# An antibody Fv against an Acinetobacter tetratricopeptide repeat protein

A lysine projects from a helix of this Acinetobacter tetratricopeptide repeat protein, with glutamates close by, and both chains of the starting antibody Fv meet it.

Target sequence: MDAVIQNDLAAMLTKGIGTDKNPEKVLFWLNKAAEQNFPEAQYNLANAYRDGVVVQKNEEKALELYLKAAEQNLPEAQSNAAYIYANTYNDLEKEKI

Starting design: VH: QVQLQESGPGLVKPSETLSLTCTVSGFTRNVNRWHWVRQAPGKGLEWLGVINFRGNTHYNTPFTSRLTISVDTSKNQFSLKLSSVTAADTAVYYCARHLNLAIDHWGQGTLVTVSS VL: EIVLTQSPDFQSVTPKEKVTITCRASQSVLYELHWYQQKPDQSPKLLIKHADTLLSGIPSRFSGSGSGTDFTLTINSLEAEDAATYYCQQNAQYPYTFGQGTKLEIK

Modelled complex:
Amino acid sequence: MDAVIQNDLAAMLTKGIGTDKNPEKVLFWLNKAAEQNFPEAQYNLANAYRDGVVVQKNEEKALELYLKAAEQNLPEAQSNAAYIYANTYNDLEKEKI
Amino acid sequence: QVQLQESGPGLVKPSETLSLTCTVSGFTRNVNRWHWVRQAPGKGLEWLGVINFRGNTHYNTPFTSRLTISVDTSKNQFSLKLSSVTAADTAVYYCARHLNLAIDHWGQGTLVTVSS
Amino acid sequence: EIVLTQSPDFQSVTPKEKVTITCRASQSVLYELHWYQQKPDQSPKLLIKHADTLLSGIPSRFSGSGSGTDFTLTINSLEAEDAATYYCQQNAQYPYTFGQGTKLEIK
């Protein structure tokens, strides 16, 4: 399956994540496009893991995907990765205190 | 390329604490998750637990009272302690890395025998 | 806890034949299902992640399919080196779990 077609299908279905007909299909196409290193697909899949939409919430999976997209200069992914790092650092400092 | 190596005593007495260390070498990223998995002789794989990049752990239900996973970032090591062992804890113990949304690298495994 | 049940437990097969191994999850894991190969006296090796994504360096005779609760690993033309135990594994939710394993032997 062509990665451009996979990402286009995921983008068309992204607004339906958690509310529409085929959430498994959205996850399937996002995963396929993300595997082909499409930064917007990595970002969208990261958002799903961050928010627990379709998938169980998982910040570690989200951060991994945001970093892959951020390495390709997607600004939204750069911001989200930085936010998660700052929150992680703050949590560690609170635990030490 | 990441490499993982388990180390620790191969023989542990019943009721004592099994203690293993995994040494990580090669290229790693801050977002790795580190797993312990074991396999009793002739049996299947059993997931024990994970420690994530924030130091948080998740343990398999039967082990929540006996298992401790910890990390020493200064030594590139993470460890397992399993208290109050019995013969049922005899197994090959594997350390493993979770990256790219799956467990993708495994150590060689080390046999730990629980016997008097 | 999500229980993964593989079928069959054991199969003795002739080289060049097609082999199908199934994995059924007790509840949906969507696409967060992975397949591992473990040859005798070796560590497990990741073959397929997310139901159907073949890892680099894995022979194309291996394929995976399925989603939700029903998954299949297929070996299209079995080679002698494929004699191993195969495990499915889910990481959709904690605790992570493995199937009980499927042992393939060559006739």
């Amino acid at each position: 399956m062509d990665a451009v077609i996979q990402n286009d299908l995921a983008a068309m279905l992204t607004k339906g994540i958690g509310t529409d007909k085929n959430p498994e299909k959205v996850l399937f196409w996002l995963n396929k496009a993300a595997e082909q290193n499409f930064p917007e697909a990595q970002y969208n899949l990261a958002n799903a893991y961050r928010d627990g939409v379709v998938v169980q919430k998982n910040e570690e999976k989200a951060l991994e995907l945001y970093l892959k997209a951020a390495e390709q200069n997607l600004p939204e992914a750069q911001s989200n990765a930085a936010y998660i790092y700052a929150n992680t650092y703050n949590d560690l400092e609170k635990e030490k205190i | 390329q990441v490499q993982l190596q388990e180390s620790g005593p191969g023989l542990v007495k019943p009721s004592e604490t099994l203690s293993l260390t995994c040494t990580v070498s090669g290229f790693t990223r801050n977002v790795n998750r580190w797993h312990w998995v074991r396999q009793a002789p002739g049996k299947g794989l059993e997931w024990l637990g994970v420690i994530n990049f924030r130091g948080n752990t998740h343990y398999n239900t039967p082990f929540t009272s006996r298992l401790t996973i910890s990390v020493d970032t200064s030594k590139n090591q993470f460890s397992l302690k399993l208290s109050s062992v019995t013969a049922a804890d005899t197994a090959v113990y594997y350390c493993a890395r979770h990256l790219n949304l799956a467990i993708d690298h495994w150590g060689q495994g080390t046999l730990v025998t629980v016997s008097s | 806890e999500i229980v993964l049940t593989q079928s069959p437990d054991f199969q003795s097969v002739t080289p060049k034949e097609k082999v199908t191994i199934t994995c059924r999850a007790s509840q949906s894991v969507l696409y967060e299902l992975h397949w591992y190969q473990q040859k005798p006296d070796q560590s497990p090796k990741l073959l397929i992640k997310h139901a159907d994504t073949l890892l680099s360096g894995i022979p194309s005779r291996f394929s995976g399919s399925g989603s939700g609760t029903d998954f299949t690993l297929t070996i299209n033309s079995l080679e002698a080196e494929d004699a191993a135990t195969y495990y499915c594994q889910q990481n959709a939710q904690y605790p992570y779990t493995f199937g009980q394993g499927t042992k393939l032997e060559i006739k």

The structures here are computed rather than measured, so every effect on binding is a prediction. H: and L: mark the binder's heavy and light chains, and residues without a prefix belong to the target. Numbering runs sequentially along each chain.

That lysine, Lys61, forms a salt bridge with L:Glu32, hydrogen-bonds to the backbone of L:Asn91 and rests against H:Leu101. Each mutant is compared with its parent, the best design so far.

## Mutant 1

With L:lysine 49 to aspartate, L:asparagine 91 to tyrosine and L:tyrosine 96 to aspartate, the modelled interface deteriorates. In the parent, framework residue L:Lys49 grazes Glu35, while in CDR-L3, L:Asn91 bonds to Lys61 and L:Tyr96 brushes Asn58 and Lys61. An aspartate near Glu35 might be repelled, but the mutant cannot be placed reliably, so the cause stays open.

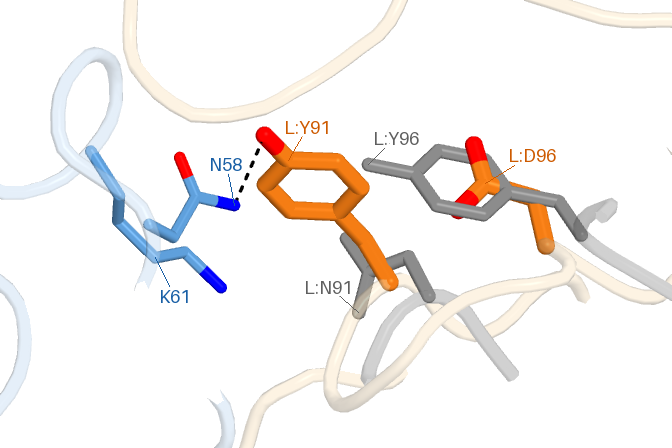
L:asparagine 91 to tyrosine and L:tyrosine 96 to aspartate, with old side chains gray, new ones orange, and target Asn58 and Lys61 blue. Only one of the repeated predictions is pictured each time, with dashes for its possible hydrogen bonds; the discussion ignores those that don't recur across predictions.

## Mutant 2

Combining H:arginine 54 to histidine, H:leucine 99 to asparagine and L:leucine 30 to valine makes the modelled interface deteriorate. The parent's H:Arg54, in CDR-H2, bonds to Thr88 and pairs with Asp91. H:Leu99 skims Glu64, and L:Leu30 lies against Glu24 and Val54. Histidine, shorter and mostly neutral, probably cannot keep the salt bridge, though there is no dependable pose to check.

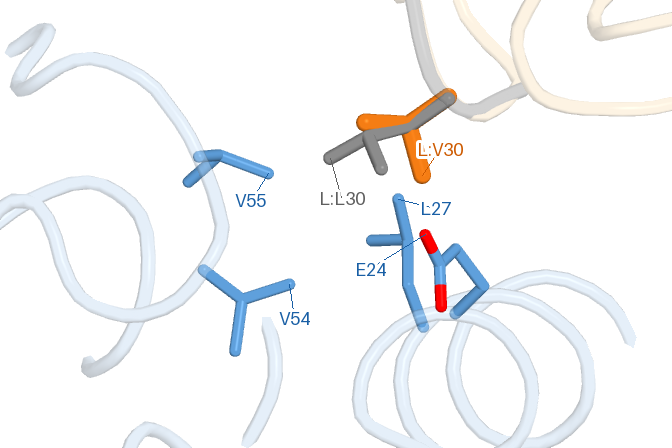
L:leucine 30 to valine, laid onto the parent's pose, near Glu24, Leu27, Val54 and Val55.

## Mutant 3

The replacements are H:arginine 33 to histidine, H:arginine 54 to threonine and H:asparagine 100 to isoleucine, and the modelled interface deteriorates. Beforehand, H:Arg33 leans on Glu60, H:Arg54 engages Thr88 and Asp91, and H:Asn100 hydrogen-bonds to Lys68 and, through backbone, to Glu64. The new contacts are uncertain, but losing positive charge plausibly suits this acidic surface poorly.

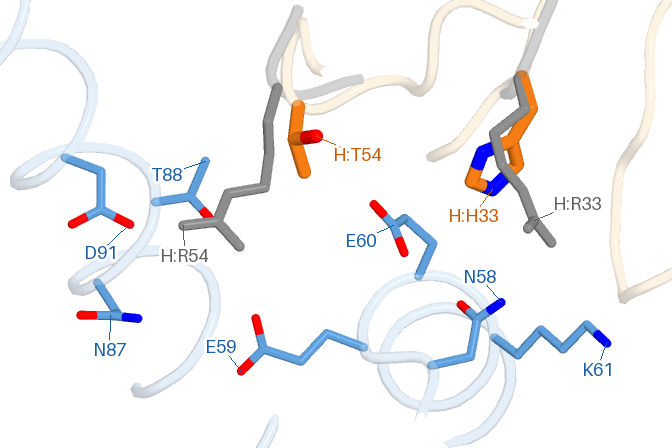
H:arginine 54 to threonine and H:arginine 33 to histidine, laid onto the parent's pose, near Glu60, Thr88 and Asp91.

## Mutant 4

After H:leucine 99 to histidine, L:histidine 50 to tyrosine and L:threonine 53 to tyrosine, the modelled interface deteriorates. Originally H:Leu99 just reaches Glu64, while CDR-L2 sets L:His50 against Asn31 and L:Thr53 against Glu35. The tyrosines may crowd that helix, but no trustworthy pose emerges to show it.

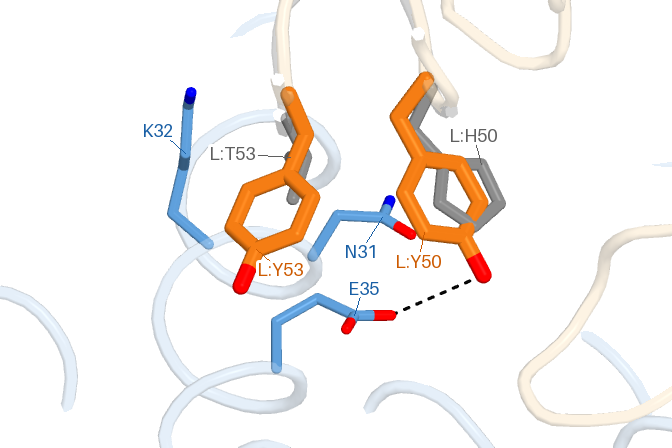
L:histidine 50 to tyrosine and L:threonine 53 to tyrosine, with Asn31, Lys32 and Glu35.

## Mutant 5

With L:tyrosine 31 to phenylalanine, the modelled interface improves greatly. This CDR-L1 tyrosine contacts Leu27 and Phe28. Phenylalanine contacts Leu27 and Asn31, and L:His50 gains a hydrogen bond to Asn31. Shedding the hydroxyl probably lets the ring settle better on a largely nonpolar patch. This mutant becomes the parent.

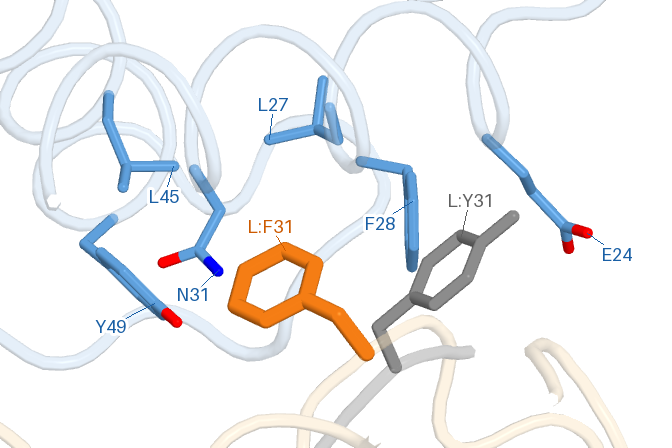
L:tyrosine 31 to phenylalanine, with Leu27, Phe28 and Asn31.

## Mutant 6

Next door, L:leucine 30 to isoleucine improves the modelled interface. Leucine touches Glu24 and Val54, and isoleucine here touches only Glu24. However, L:Ser28 gains a hydrogen bond to Glu24, and H:Arg33 a salt bridge with Glu64. Branching nearer the backbone may adjust how the loop sits. The replacement is carried forward.

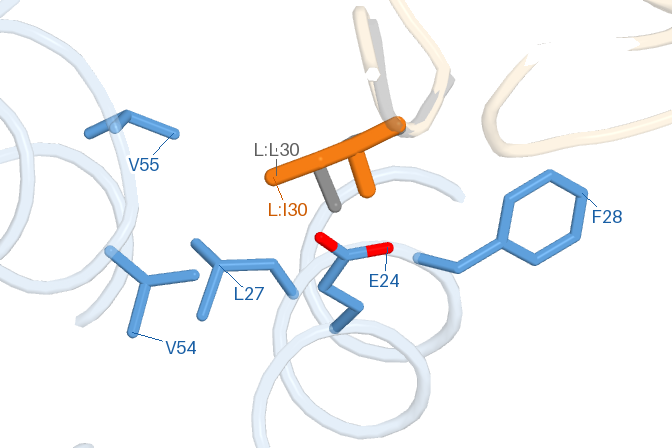
L:leucine 30 to isoleucine, with Glu24, Leu27 and Val54.

## Mutant 7

Changing H:glycine 55 to arginine leaves the modelled interface about level. Neither residue makes a lasting target contact from this CDR-H2 position. Nearby, H:Phe53 picks up Glu60 and Leu63, and H:Arg54 trades contact with Tyr89 for a salt bridge with Glu59, without evident net benefit. The parent stays.

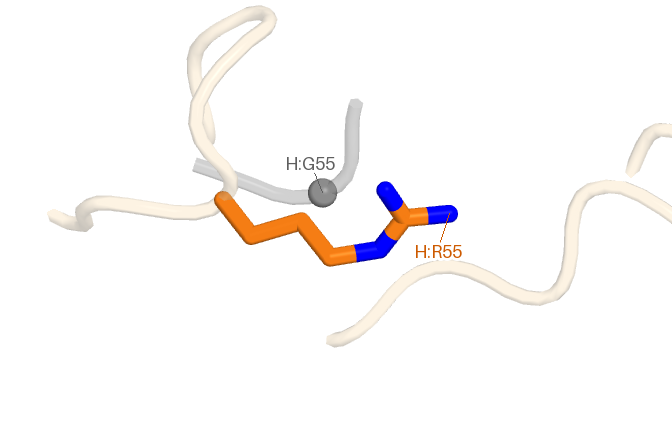
H:glycine 55 to arginine, with no target residue close enough to draw.

## Mutant 8

When H:asparagine 52 to threonine and H:histidine 98 to glutamate accompany H:glycine 55 to arginine, the modelled interface improves. H:Thr52 keeps asparagine's hydrogen bond and packing with Glu60. H:Arg55, unlike glycine, pairs with Glu95 and bonds to the backbone of Ile97. H:Glu98 grazes Lys61, whereas histidine had no stable partner.

Elsewhere, H:Phe27 and H:Trp34 meet Ile97 and H:Phe53 meets Leu63, while packing lapses between H:Arg33 and Glu60 and between L:His50 and Asn31. Since the arginine alone made little difference, the gain appears to need at least one of its companions. All three pass into the new parent.

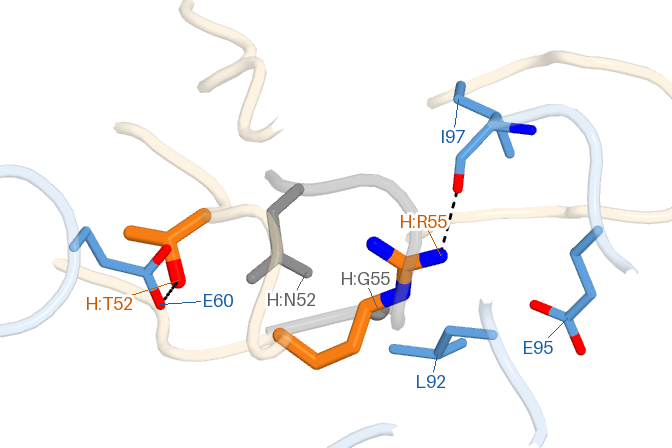
H:asparagine 52 to threonine and H:glycine 55 to arginine, with Glu60, Leu92, Glu95 and Ile97.

## Mutant 9

With H:arginine 33 to tryptophan, L:isoleucine 30 to phenylalanine and L:phenylalanine 31 to leucine, the modelled interface deteriorates sharply. Tryptophan lies against Glu60 and Lys61 but turns the Glu64 salt bridge into a hydrogen bond. L:Phe30 keeps Val54 and exchanges Glu24 for Leu27 and Val55, while L:Leu31 keeps Phe28 and Asn31 but loses Leu27. Hydrogen bonds from L:Ser28 to Glu24 and L:Thr53 to Lys32 disappear. The added packing apparently cannot repay these losses.

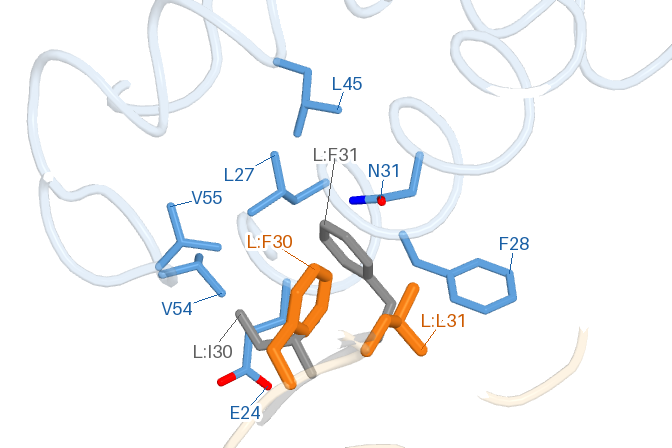
L:isoleucine 30 to phenylalanine and L:phenylalanine 31 to leucine, with Glu24, Leu27, Phe28 and Val54.

## Mutant 10

Under H:phenylalanine 27 to isoleucine, the modelled interface holds steady. Both residues reach Ile97 from CDR-H1. Isoleucine adds Lys96, while H:Arg54 slips off Thr88. Either hydrophobic side chain seems adequate, and the parent keeps phenylalanine.

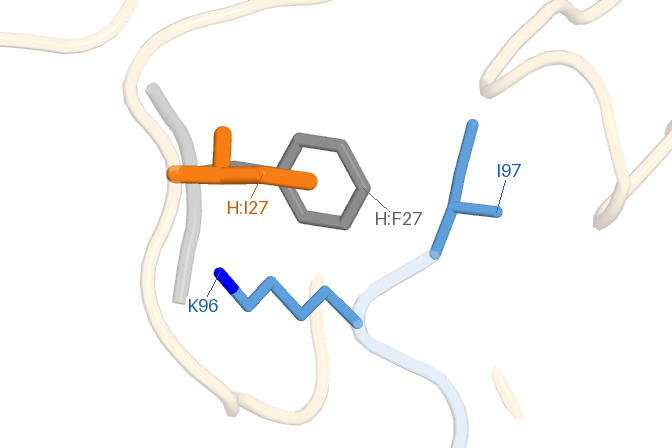
H:phenylalanine 27 to isoleucine, with Lys96 and Ile97.

## Mutant 11

Together, H:arginine 29 to lysine, H:asparagine 100 to leucine and L:isoleucine 30 to glycine make the modelled interface deteriorate severely. The Fv adopts another pose, with H:Leu100 on Leu9 and Met12 in place of asparagine's bonds to Glu64 and Lys68. L:Gly30 gives up Glu24 and Val54 and merely brushes Phe28. Neither H:Arg29 nor H:Lys29 holds a contact, so the other replacements are likelier causes, though neither is isolated.

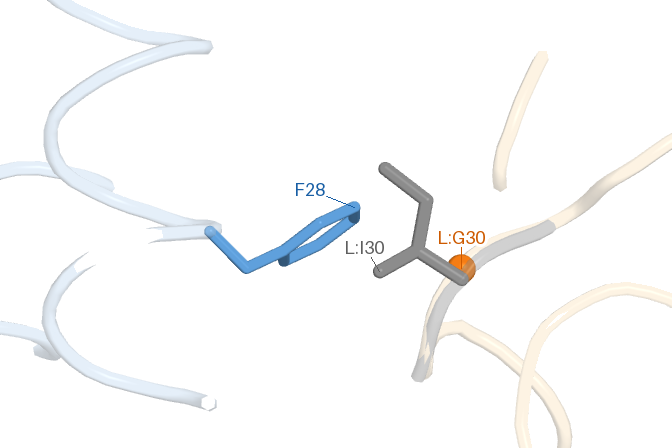
L:isoleucine 30 to glycine near Phe28, with the parent laid onto the new pose.

## Mutant 12

On changing H:arginine 54 to glutamine, the modelled interface deteriorates greatly. Arginine pairs with Glu59 and lies along Glu60 and Thr88, whereas glutamine finds no lasting partner. H:Thr73 also loses Ile97, and L:Thr53 its bond to Lys32. This acidic patch seems to need charge and reach that a neutral amide lacks.

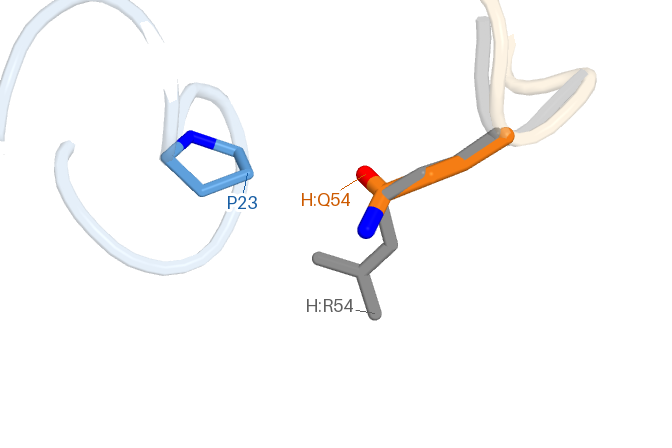
H:arginine 54 to glutamine near Pro23, with the parent laid onto the new pose.

## Mutant 13

The replacement is L:glutamate 32 to leucine, and the modelled interface deteriorates steeply. Glutamate pairs with Lys61 and both hydrogen-bonds to and rests on Tyr49. Leucine can form neither polar link, and in the altered pose it only skims Ile5. The carboxylate probably helps anchor the whole Fv.

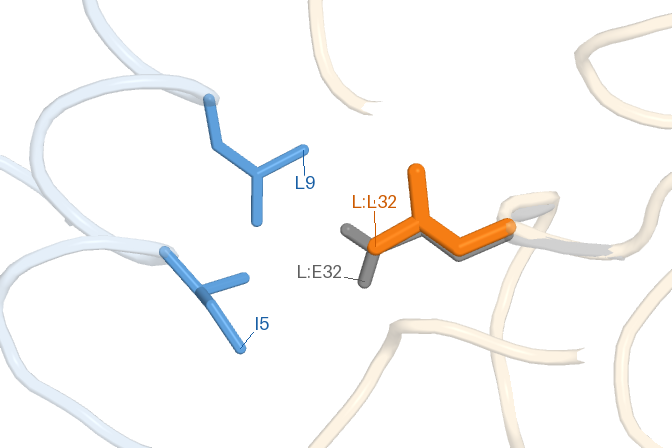
L:glutamate 32 to leucine near Ile5 and Leu9, with the parent laid onto the new pose.

## Mutant 14

With L:asparagine 91 to aspartate, the modelled interface fares about the same. The backbone bond to Lys61 survives and a salt bridge joins it, but H:Phe27, H:Val71 and H:Thr73 lose Ile97. The distant losses may cancel the local gain. The parent is retained.

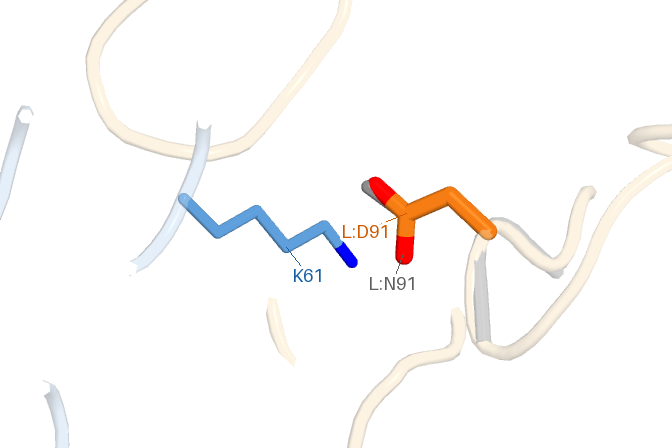
L:asparagine 91 to aspartate, with Lys61.

## Mutant 15

Changing H:valine 31 to lysine causes the modelled interface to deteriorate sharply. Valine sits against Glu64 from CDR-H1, while lysine only grazes Glu64 and Leu67 and forms no salt bridge. H:Arg55 loses its bond to Ile97, and L:Thr53 its packing with Glu35. Even beside an acid, compact shape may matter more than opposite charge.

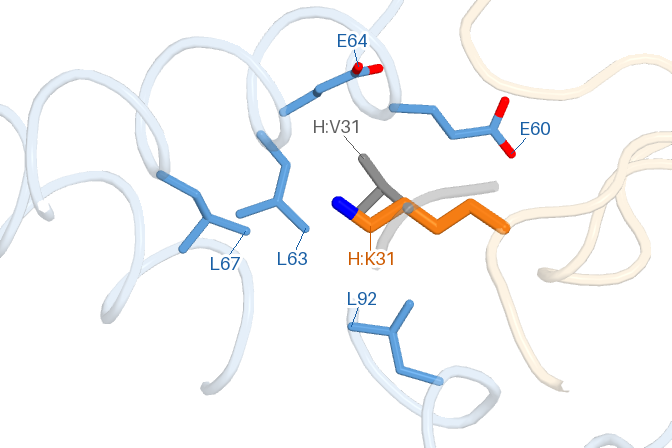
H:valine 31 to lysine, with Leu63, Glu64 and Leu67.

## Mutant 16

After H:tryptophan 34 to phenylalanine, H:threonine 52 to arginine and H:phenylalanine 53 to asparagine, the modelled interface deteriorates greatly. H:Phe34 retains Ile97, and H:Arg52 makes a salt bridge with Glu60 where threonine hydrogen-bonded. H:Asn53 keeps Leu92 but swaps Glu60 and Leu63 for Tyr89. Meanwhile H:Arg54 loses Glu59, Glu60 and Thr88, a plausible cause given mutant 12.

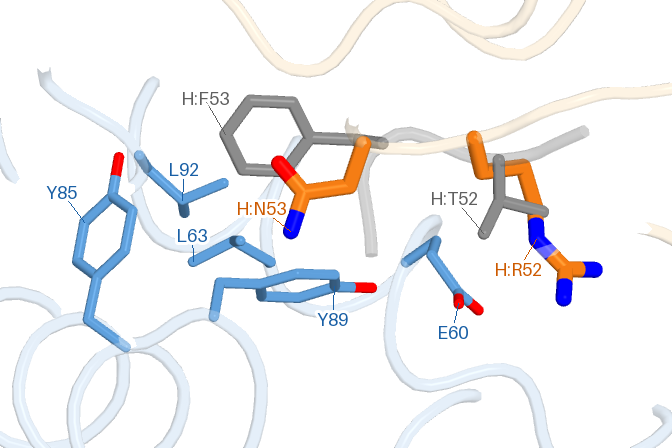
H:phenylalanine 53 to asparagine and H:threonine 52 to arginine, with Glu60, Leu63, Tyr89 and Leu92.

## What this target wants from a binder

The best design is mutant 8, whose modelled interface is confidently placed and greatly improved over the start. It carries L:Ile30, L:Phe31, H:Thr52, H:Arg55 and H:Glu98.

Final design: VH: QVQLQESGPGLVKPSETLSLTCTVSGFTRNVNRWHWVRQAPGKGLEWLGVITFRRNTHYNTPFTSRLTISVDTSKNQFSLKLSSVTAADTAVYYCARELNLAIDHWGQGTLVTVSS VL: EIVLTQSPDFQSVTPKEKVTITCRASQSVIFELHWYQQKPDQSPKLLIKHADTLLSGIPSRFSGSGSGTDFTLTINSLEAEDAATYYCQQNAQYPYTFGQGTKLEIK

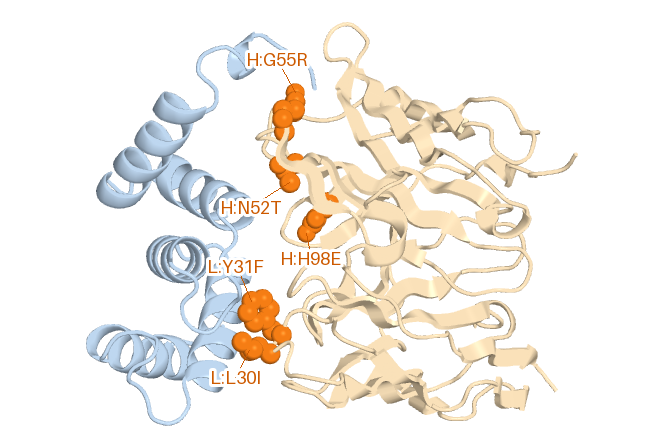
The final complex, with the target pale blue, the binder pale orange and side chains that differ from the start as orange spheres.

The predictions favor well-placed charges: a carboxylate at L:Glu32 for Lys61 and Tyr49, and a long positive side chain at H:Arg54 for Glu59. They also prefer the hydroxyl-free ring of L:Phe31 by Leu27, with compact, branched side chains at L:Ile30 and H:Val31. Single replacements support each of these choices.

With less direct evidence, the models favor keeping H:Arg33 on Glu64, H:Asn100 on Lys68 and H:Phe53 on Leu63 and Leu92, and taking H:Thr52, H:Arg55 and H:Glu98 as a set. They tolerate H:Ile27 and L:Asp91. They argue against neutralizing the charged anchors, putting lysine in place of H:Val31, or adding bulk or a salt bridge at the expense of neighbouring polar contacts.